The target is an HTH lysR-type domain-containing protein from Klebsiella pneumoniae.

Target sequence: MKPLLDVLVILDALEKEGSFAAASAKLFKTPSALSYTIHRLESDLNIQLLDRSGHRARFTPSGQMLLEKGREVLHIARELEIRAVKLQQGGRIAFVWRWTAPFPWRCSRRQSRHFINNSR

Starting minibinder sequence: SRKEKKIDLLLELARKYSKNALKPIELPKSKEEKRKVAKTLVSFFVSDVVDEVPELSDEAFDKFKEPFTEYLTNPDEISFDEFAEKAREEMLAI

This is the structural model for those sequences.
């Protein structure tokens, strides 16, 4: 469950930021950490989420489905965290699951604008 | 000369990328896993920079990707400068 959620966060960031470098910076993770996280889920499910055959990365059909449906899952997960925090507000214990962890990160490169969602 | 300038730009961008990509390192345990991660890193690097060096052909990018993948898989065995010299020679030969 948690490895899938981590990948869904990465896919959403890739689509929104338009480049791998920008997504890495936004999530406060190294490019190798993001690559490894994606690779592990691809290996566990025996699928490809990203088409790497050309010079511009694209989502595969599986990757596109996870991106689109994964946003619904992420929305629900955020609502659950908010409701759990509200139920604890009198004796607050704030273990809020964070989609991005604080992480020391050197400055990222200028991003390409050509990481295109659904584009061929 | 213009081709040479763009090859040198690509290699400089790759140098800066390598410093950030390998730091901090969460290494896969097997060489096969390292290679798969490295291939993904190279693919995303090229995707991020392809429009900054539009003068380079698809063949040039293909000649760049494999040496860079090998470098990122084995950064303790291959220096960046060794990779860069090999990649530069192969891209200029096209």
């Amino acid at each position: 469950m948690k490895p899938l959620l981590d990948v869904l966060v990465i896919l959403d960031a890739l689509e929104k930021e338009g480049s791998f470098a920008a997504a890495s910076a936004k999530l406060f993770k190294t490019p190798s950490a993001l690559s490894y996280t994606i690779h592990r889920l691809e290996s566990d499910l025996n699928i490809q989420l990203l088409d790497r055959s050309g010079h511009r990365a694209r989502f595969t059909p599986s990757g596109q489905m996870l991106l689109e449906k994964g946003r619904e899952v992420l929305h629900i997960a955020r609502e659950l965290e908010i409701r759990a925090v509200k139920l604890q507000q009198g004796g607050r214990i704030a273990f809020v699951w964070r989609w991005t962890a604080p992480f020391p990160w050197r400055c990222s490169r200028r991003q390409s604008r050509h990481f295109i969602n659904n584009s061929r | 000369s213009r081709k040479e300038k763009k090859i040198d730009l690509l290699l400089e961008l790759a140098r800066k990328y390598s410093k950030n990509a390998l730091k901090p390192i969460e290494l896969p345990k097997s060489k096969e896993e390292k290679r798969k991660v490295a291939k993904t890193l190279v693919s995303f690097f090229v995707s991020d920079v392809v429009d900054e060096v539009p003068e380079l052909s698809d063949e040039a990018f293909d000649k760049f990707k494999e040496p860079f993948t090998e470098y990122l898989t084995n950064p303790d065995e291959i220096s960046f400068d060794e990779f860069a010299e090999k990649a530069r020679e192969e891209m200029l030969a096209i």

All structures and binding outcomes described here were computed, not measured.

The first design was K16R+K23E, both in the binder's first helix. K16 had no stable contact with the target, and K23 only grazed target T30. Predicted binding was essentially unchanged. R16 stayed clear of the target, and E23 brushed its T30 and S32, probably too lightly for the charge reversal to matter. The starting sequence remained the working design.

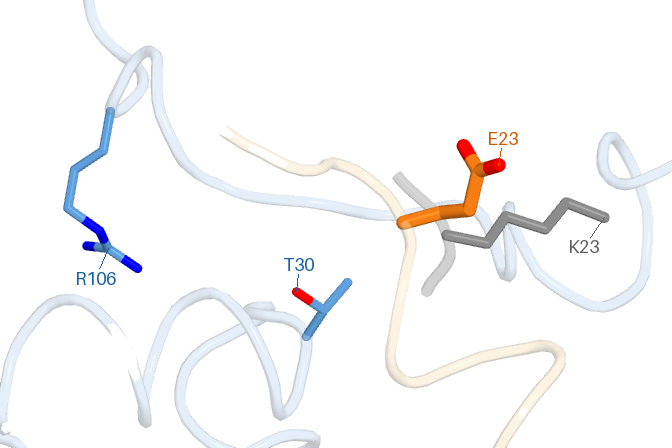
K23E beside target T30 and R106, with the old side chain in gray, the new one in orange and target residues in blue. These views use one predicted model apiece and draw its polar contacts as dashes; a bond that most other predictions lack is treated as absent in the text.

D62A trimmed an aspartate in the third helix that made only glancing contact with target H55. The model found it about as likely to bind as the working design, and it was not kept. A62 had no lasting contact, while binder D58 now hydrogen bonded to H55 through its side chain instead of its backbone, which may have covered any small loss.

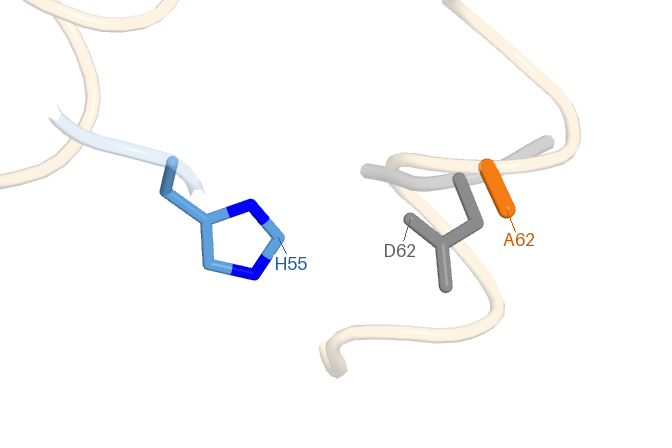
D62A near target H55.

K16E put a negative charge in place of the first-helix lysine that had no regular partner on the target. It scored level with the working design and was set aside. E16 found no partner either, which suggests that this position tolerated either charge.

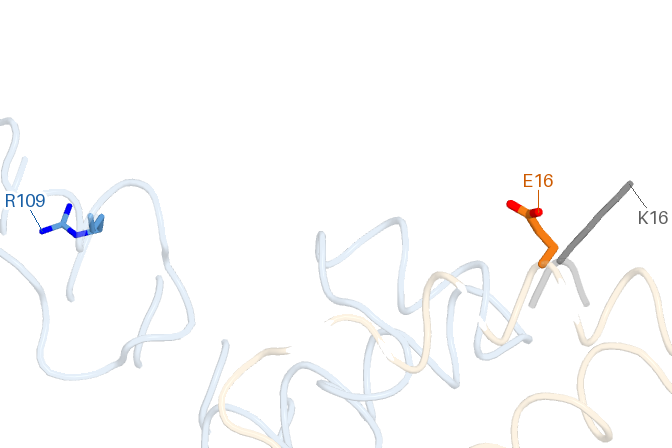
K16E with target R109.

S1D changed the loop residue at the binder's N-terminus, which made no sustained target contact. Predicted binding stayed about the same, so S1 was retained. The aspartate also lay outside the interface, presumably too far away for its charge to count.

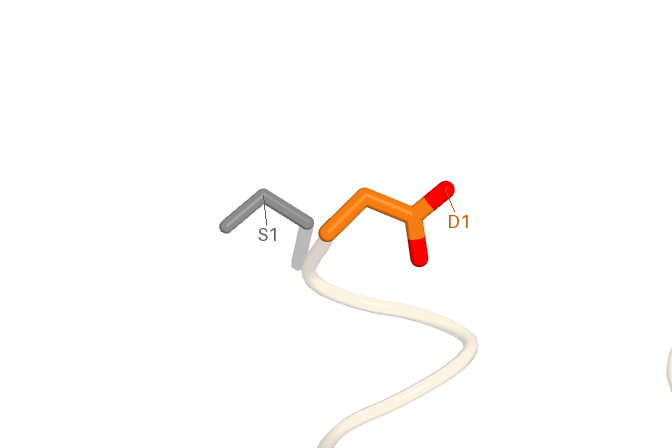
S1D, with no target residue near enough to draw.

D48R replaced a second-helix aspartate that rested against target S19 and F20 and hydrogen bonded to the backbone of F20 and A21. The edit was predicted to impair binding severely and was dropped. The model could not place this binder reliably. Target F20 and A21 begin a helix, where exposed backbone NH groups and a partial positive charge suit a carboxylate, and a long, positive arginine probably could not fill that role.

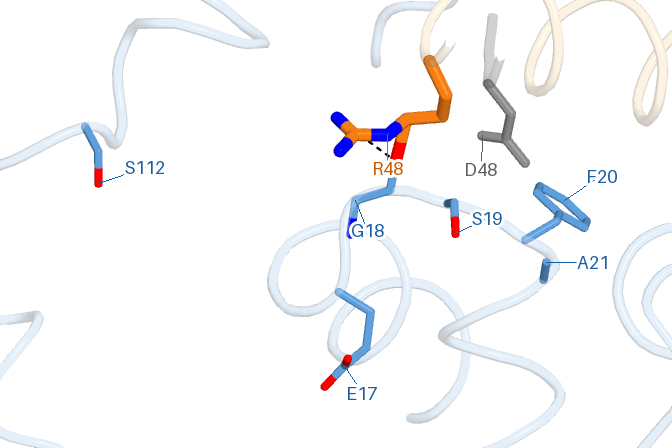
D48R among target residues including S19, F20 and A21.

F44V+V46G shrank two side chains in the second helix. F44 had packed against target F20, L50 and A57, and V46 against target H55. The pair scored far below the working design and was discarded, with no dependable model of the complex. Lost packing or a helix loosened by glycine could be responsible, but the two edits cannot be judged separately.

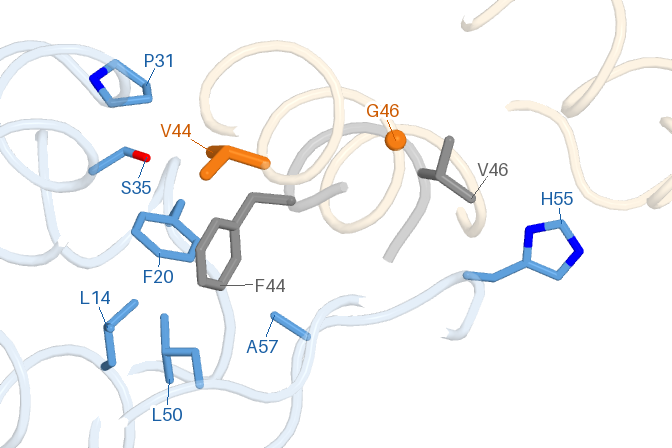
F44V+V46G with target residues including F20, L50, H55 and A57.

V50D made an acid of the second-helix valine that lay against target R56. By the model, this design was much less likely to bind, and the valine stayed. No trustworthy binding arrangement emerged. An aspartate beside an arginine can look attractive, but binder D51 already formed a salt bridge with R56. The edit may have removed useful nonpolar packing while crowding negative charges together.

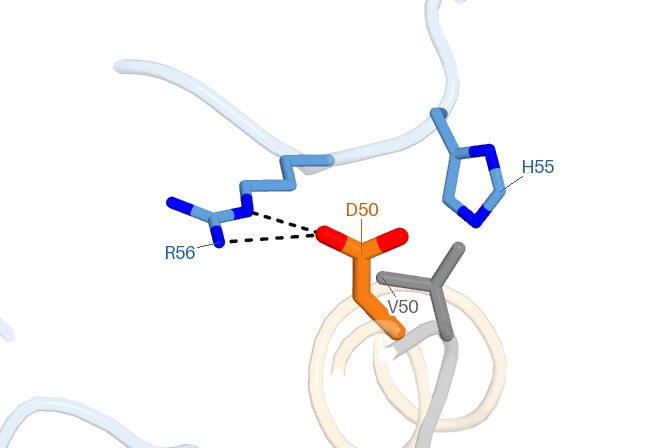
V50D next to target H55 and R56.

K23R kept the positive charge at the first-helix position that skimmed target T30. It made no real difference to predicted binding and was not adopted. R23 skimmed T30 just as the lysine had, consistent with a peripheral position that contributed little.

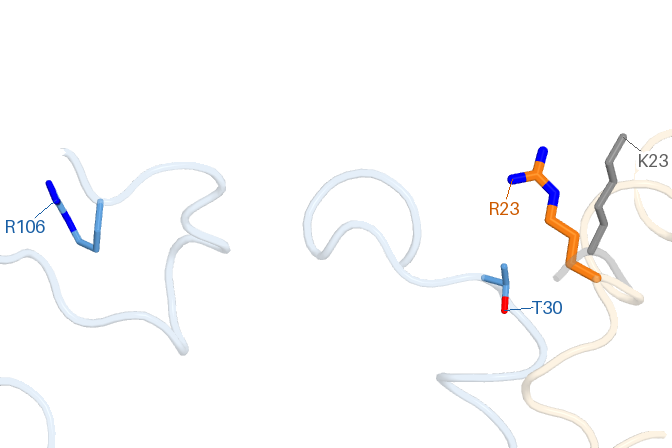
K23R with target T30 and R106.

D48L put a nonpolar side chain of similar shape in place of the aspartate bonded to the backbone of target F20 and A21. Predicted binding was sharply reduced, and the edit was rejected. The binder's position on the target became uncertain. A leucine side chain cannot accept hydrogen bonds, so it likely left those backbone groups without a partner.

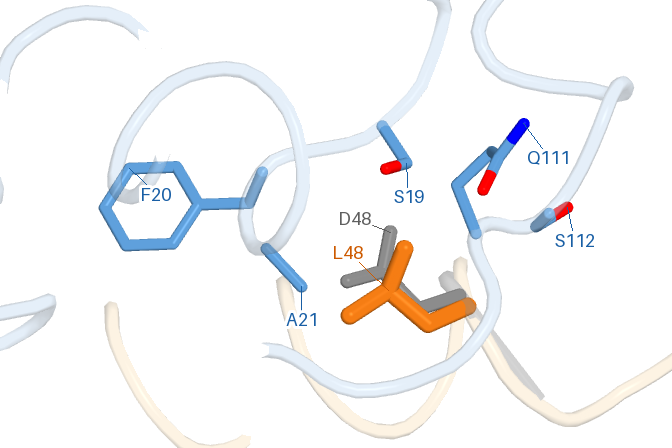
D48L overlaid on the earlier design's pose, near target S19, F20 and A21.

S47Q+K65Q changed two residues facing the target's G54 to A57 loop. In the second helix, S47 made a backbone-to-backbone hydrogen bond with H55, packed against R56 and A57, and bonded to the backbone of A57. In the third, K65 hydrogen bonded to H55 and the backbone of G54. The design scored far below the working design and went no further, and the model could not settle on a complex. Glutamine may have been too bulky for the serine's close fit, or a poor substitute for the lysine's amine, or both.

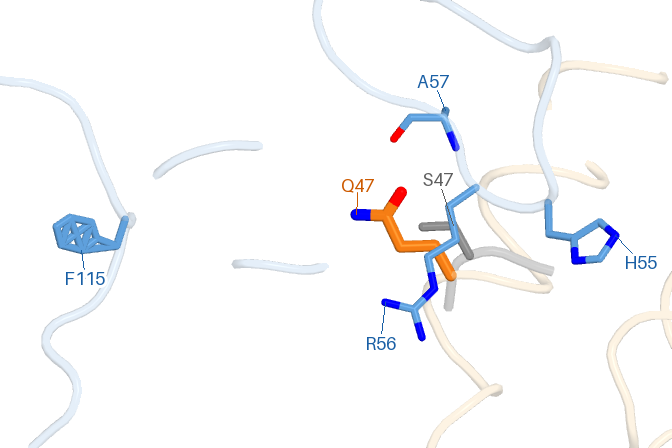
S47Q against target H55, R56 and A57.

N20D+F44M paired a first-helix edit with a second-helix one. N20 had only brushed target T30 and P31, while F44 sat against target F20, L50 and A57. Together the edits were predicted to improve binding, and this became the working design. D20 packed against P31, and M44 kept target F20 while reaching P31, L34 and S35 in place of L50 and A57. The flexible methionine may have fitted better, or the aspartate may have suited the start of the target helix at P31, but neither edit was tested alone.

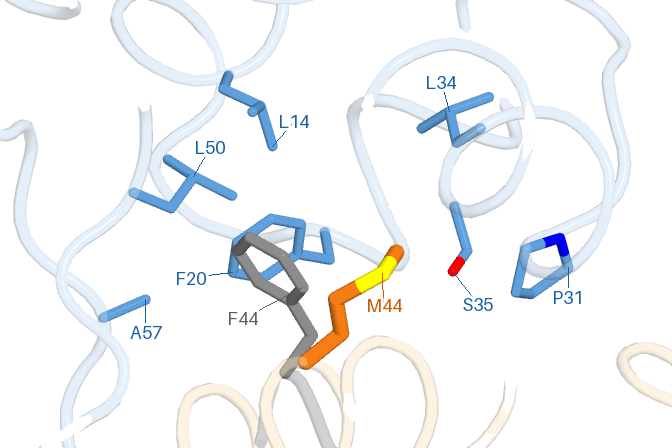
F44M surrounded by target residues including F20, P31, L34 and S35.

V37T+D51N altered two second-helix residues. V37 packed against target Y36 and H39 and made a backbone hydrogen bond to S35, while D51 formed the salt bridge with target R56. Predicted binding was reduced, so neither edit was carried forward. T37 had no consistent contact, and N51 held R56 through a hydrogen bond without the charge pairing. Binder T40 also lost its packing on target R52, although D62 gained a bond to H55. Either the weaker nonpolar contact or the missing charge could account for the result.

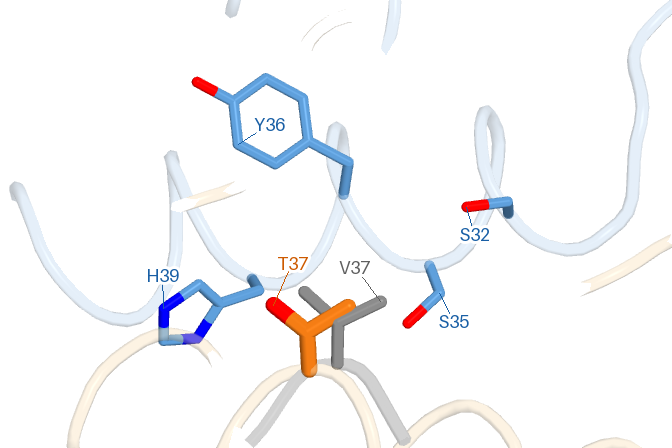
V37T near target S32, S35, Y36 and H39.

D58M replaced a third-helix aspartate that lay against target H55 and hydrogen bonded to it through the binder's backbone. This design was less likely to bind, by the model, and was left behind. Its placement was too uncertain to read contacts from. Methionine could in principle make the same backbone bond, so the aspartate's charge or compact size may have mattered.

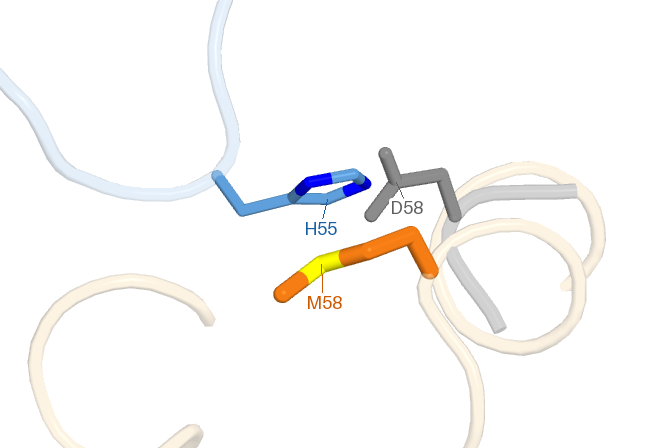
D58M beside target H55.

D48S put a small hydroxyl side chain where the aspartate met target S19, F20 and A21. It scored below the working design and was not taken up. S48 still touched F20, but the bonds to the target backbone were gone and the binder shifted. Its Y17 and D20 gained contacts with target T30, S32 and S35, while K36 and V37 lost some with S35, Y36 and H39. Serine was probably too short, and lacked the charge, to stand in for the carboxylate.

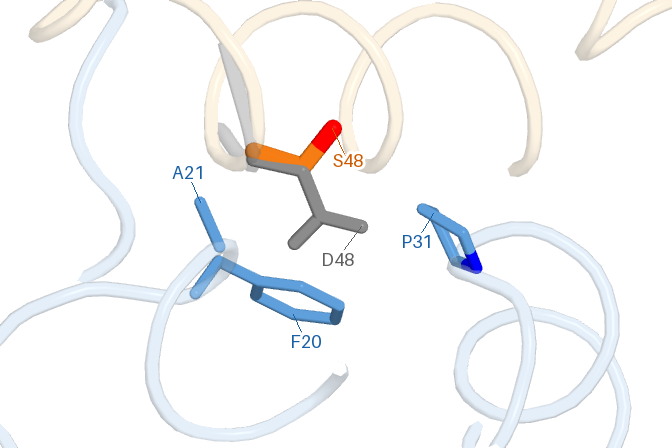
D48S with target F20, A21 and P31, the old binder overlaid on the new pose.

P24F exchanged a first-helix proline that had no persistent target contact for an aromatic residue. Predicted binding was greatly improved, and the edit joined N20D+F44M in the working design. F24 packed against target S32, A33 and Y36. Binder Y17, D20 and D62 gained contacts with target S32, T30 and H55, respectively, while K36 lost its contact with H39, and V37 and T40 lost theirs with S35. The ring likely helped by covering unused surface beside the target's tyrosine, and removing a proline may also have steadied the helix.

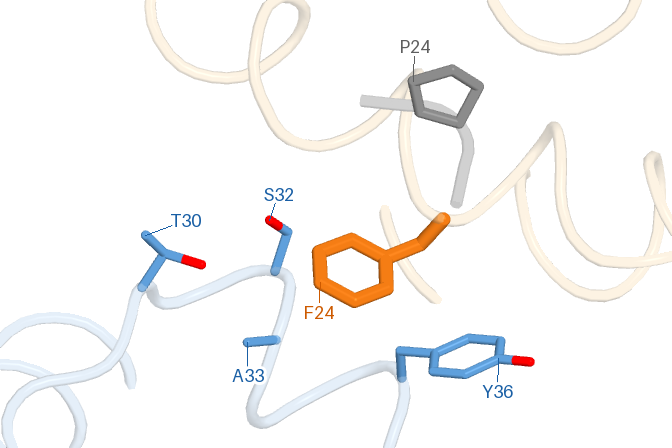
P24F with target T30, S32, A33 and Y36, the old binder overlaid on the new pose.

D48W placed a large aromatic side chain where the aspartate bonded to the backbone of target F20 and A21. The model predicted that it would impair binding heavily, and D48 was kept. W48 packed against target F20, A21 and P31 without making those bonds. Binder Y17 and L41 picked up contacts with target S35 and Y36, but D62 and K65 each loosened their hold on H55. As with the other replacements here, the likely problem was the missing carboxylate, which extra packing did not make up for.

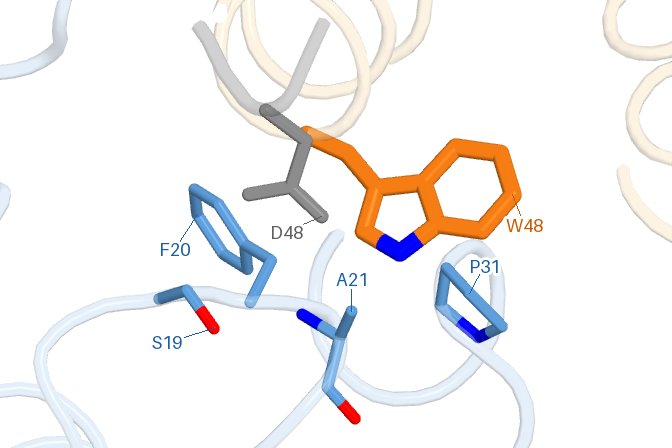
D48W against target S19, F20, A21 and P31.

M44D introduced a charge at the second-helix methionine, which in the working design packed against target F20, S35 and R52. It scored far above that design and took its place. D44 kept those neighbours and added a hydrogen bond to S35 and a salt bridge with R52. Although phenylalanine and methionine had both sat here, the site offered a hydroxyl and a positive charge, which an aspartate probably satisfied better.

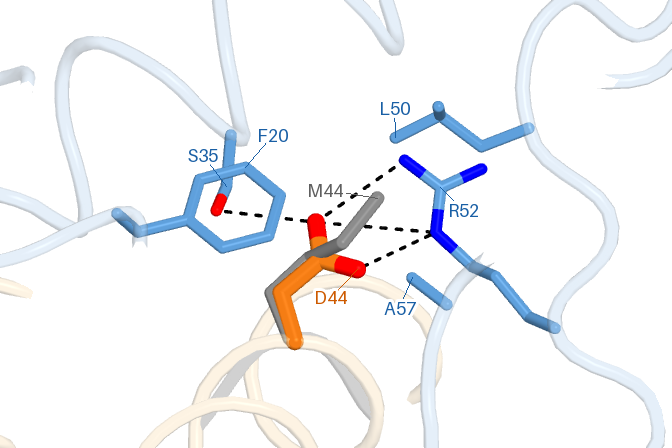
M44D among target residues including F20, S35 and R52.

K65M removed the amine from the third-helix lysine that packed against target H55 and hydrogen bonded to it and to the backbone of G54. Predicted binding was greatly reduced, so the lysine remained. M65 made no stable contact, and the binder moved, losing D58's backbone bond to H55 and L41's packing on target S35. Methionine has a similar reach, which points to the charged amine as what held this loop. Its loss may also have contributed to the result for S47Q+K65Q.

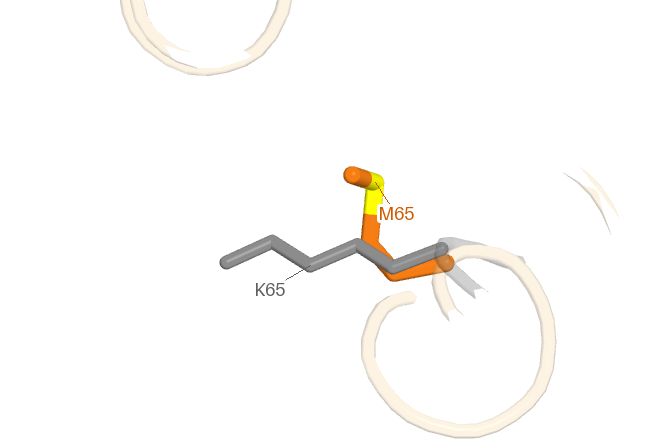
K65M with the old binder overlaid on the new pose and no target residue near enough to draw.

L41V shortened a second-helix leucine that packed against target S32 and S35. The design was about as likely to bind as the working design, by the model, and L41 was retained. V41 only grazed the two serines, suggesting that close packing there added little.

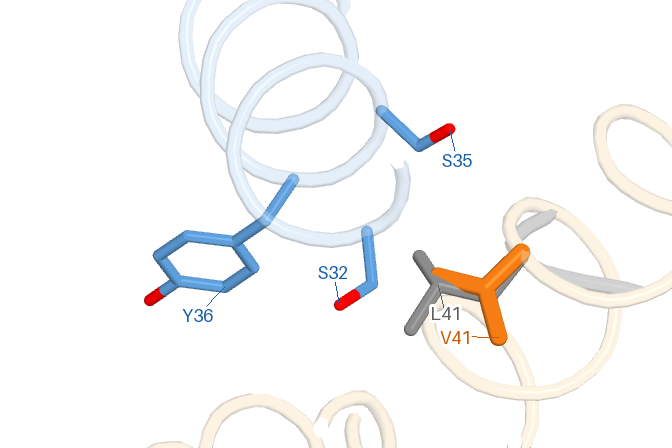
L41V near target S32, S35 and Y36.

The best design overall carried N20D, P24F and F44D, with position 44 passing through methionine on the way. It scored far above the starting sequence, and its interface was predicted with confidence.

Final sequence: SRKEKKIDLLLELARKYSKDALKFIELPKSKEEKRKVAKTLVSDFVSDVVDEVPELSDEAFDKFKEPFTEYLTNPDEISFDEFAEKAREEMLAI

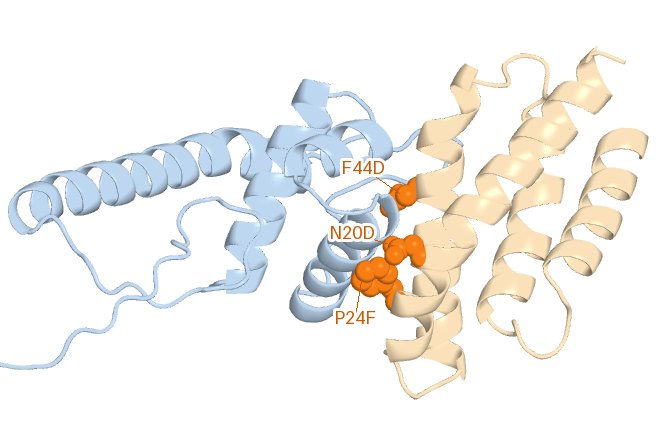
The whole final complex, with the target in pale blue, the binder in pale orange and side chains that differ from the start as orange spheres.

For this target, the predictions favored well-placed carboxylates on the binder's second helix: D48 to cap the target backbone at F20 and A21, and D44 to engage S35 and R52. They also favored an aromatic ring at binder position 24 against target S32, A33 and Y36. Nearby, binder D20 ended up hydrogen bonded to target T30 and S32, though its own contribution was never isolated.

Along the target's G54 to A57 loop, the predictions favored keeping the binder's amine at K65, aspartate at D58 and nonpolar side chain at V50. The small S47, V46 against target H55, the D51 salt bridge and V37 against target Y36 and H39 also looked worth preserving, but that evidence came only from paired edits. Binder positions 1, 16, 23, 41 and 62 tolerated the changes tried. The edits to avoid, by the model, were replacing D48, whether with a positive, nonpolar or small polar residue, stripping the polar groups from positions 58 or 65, and adding an acid at position 50 simply because a target arginine lay nearby.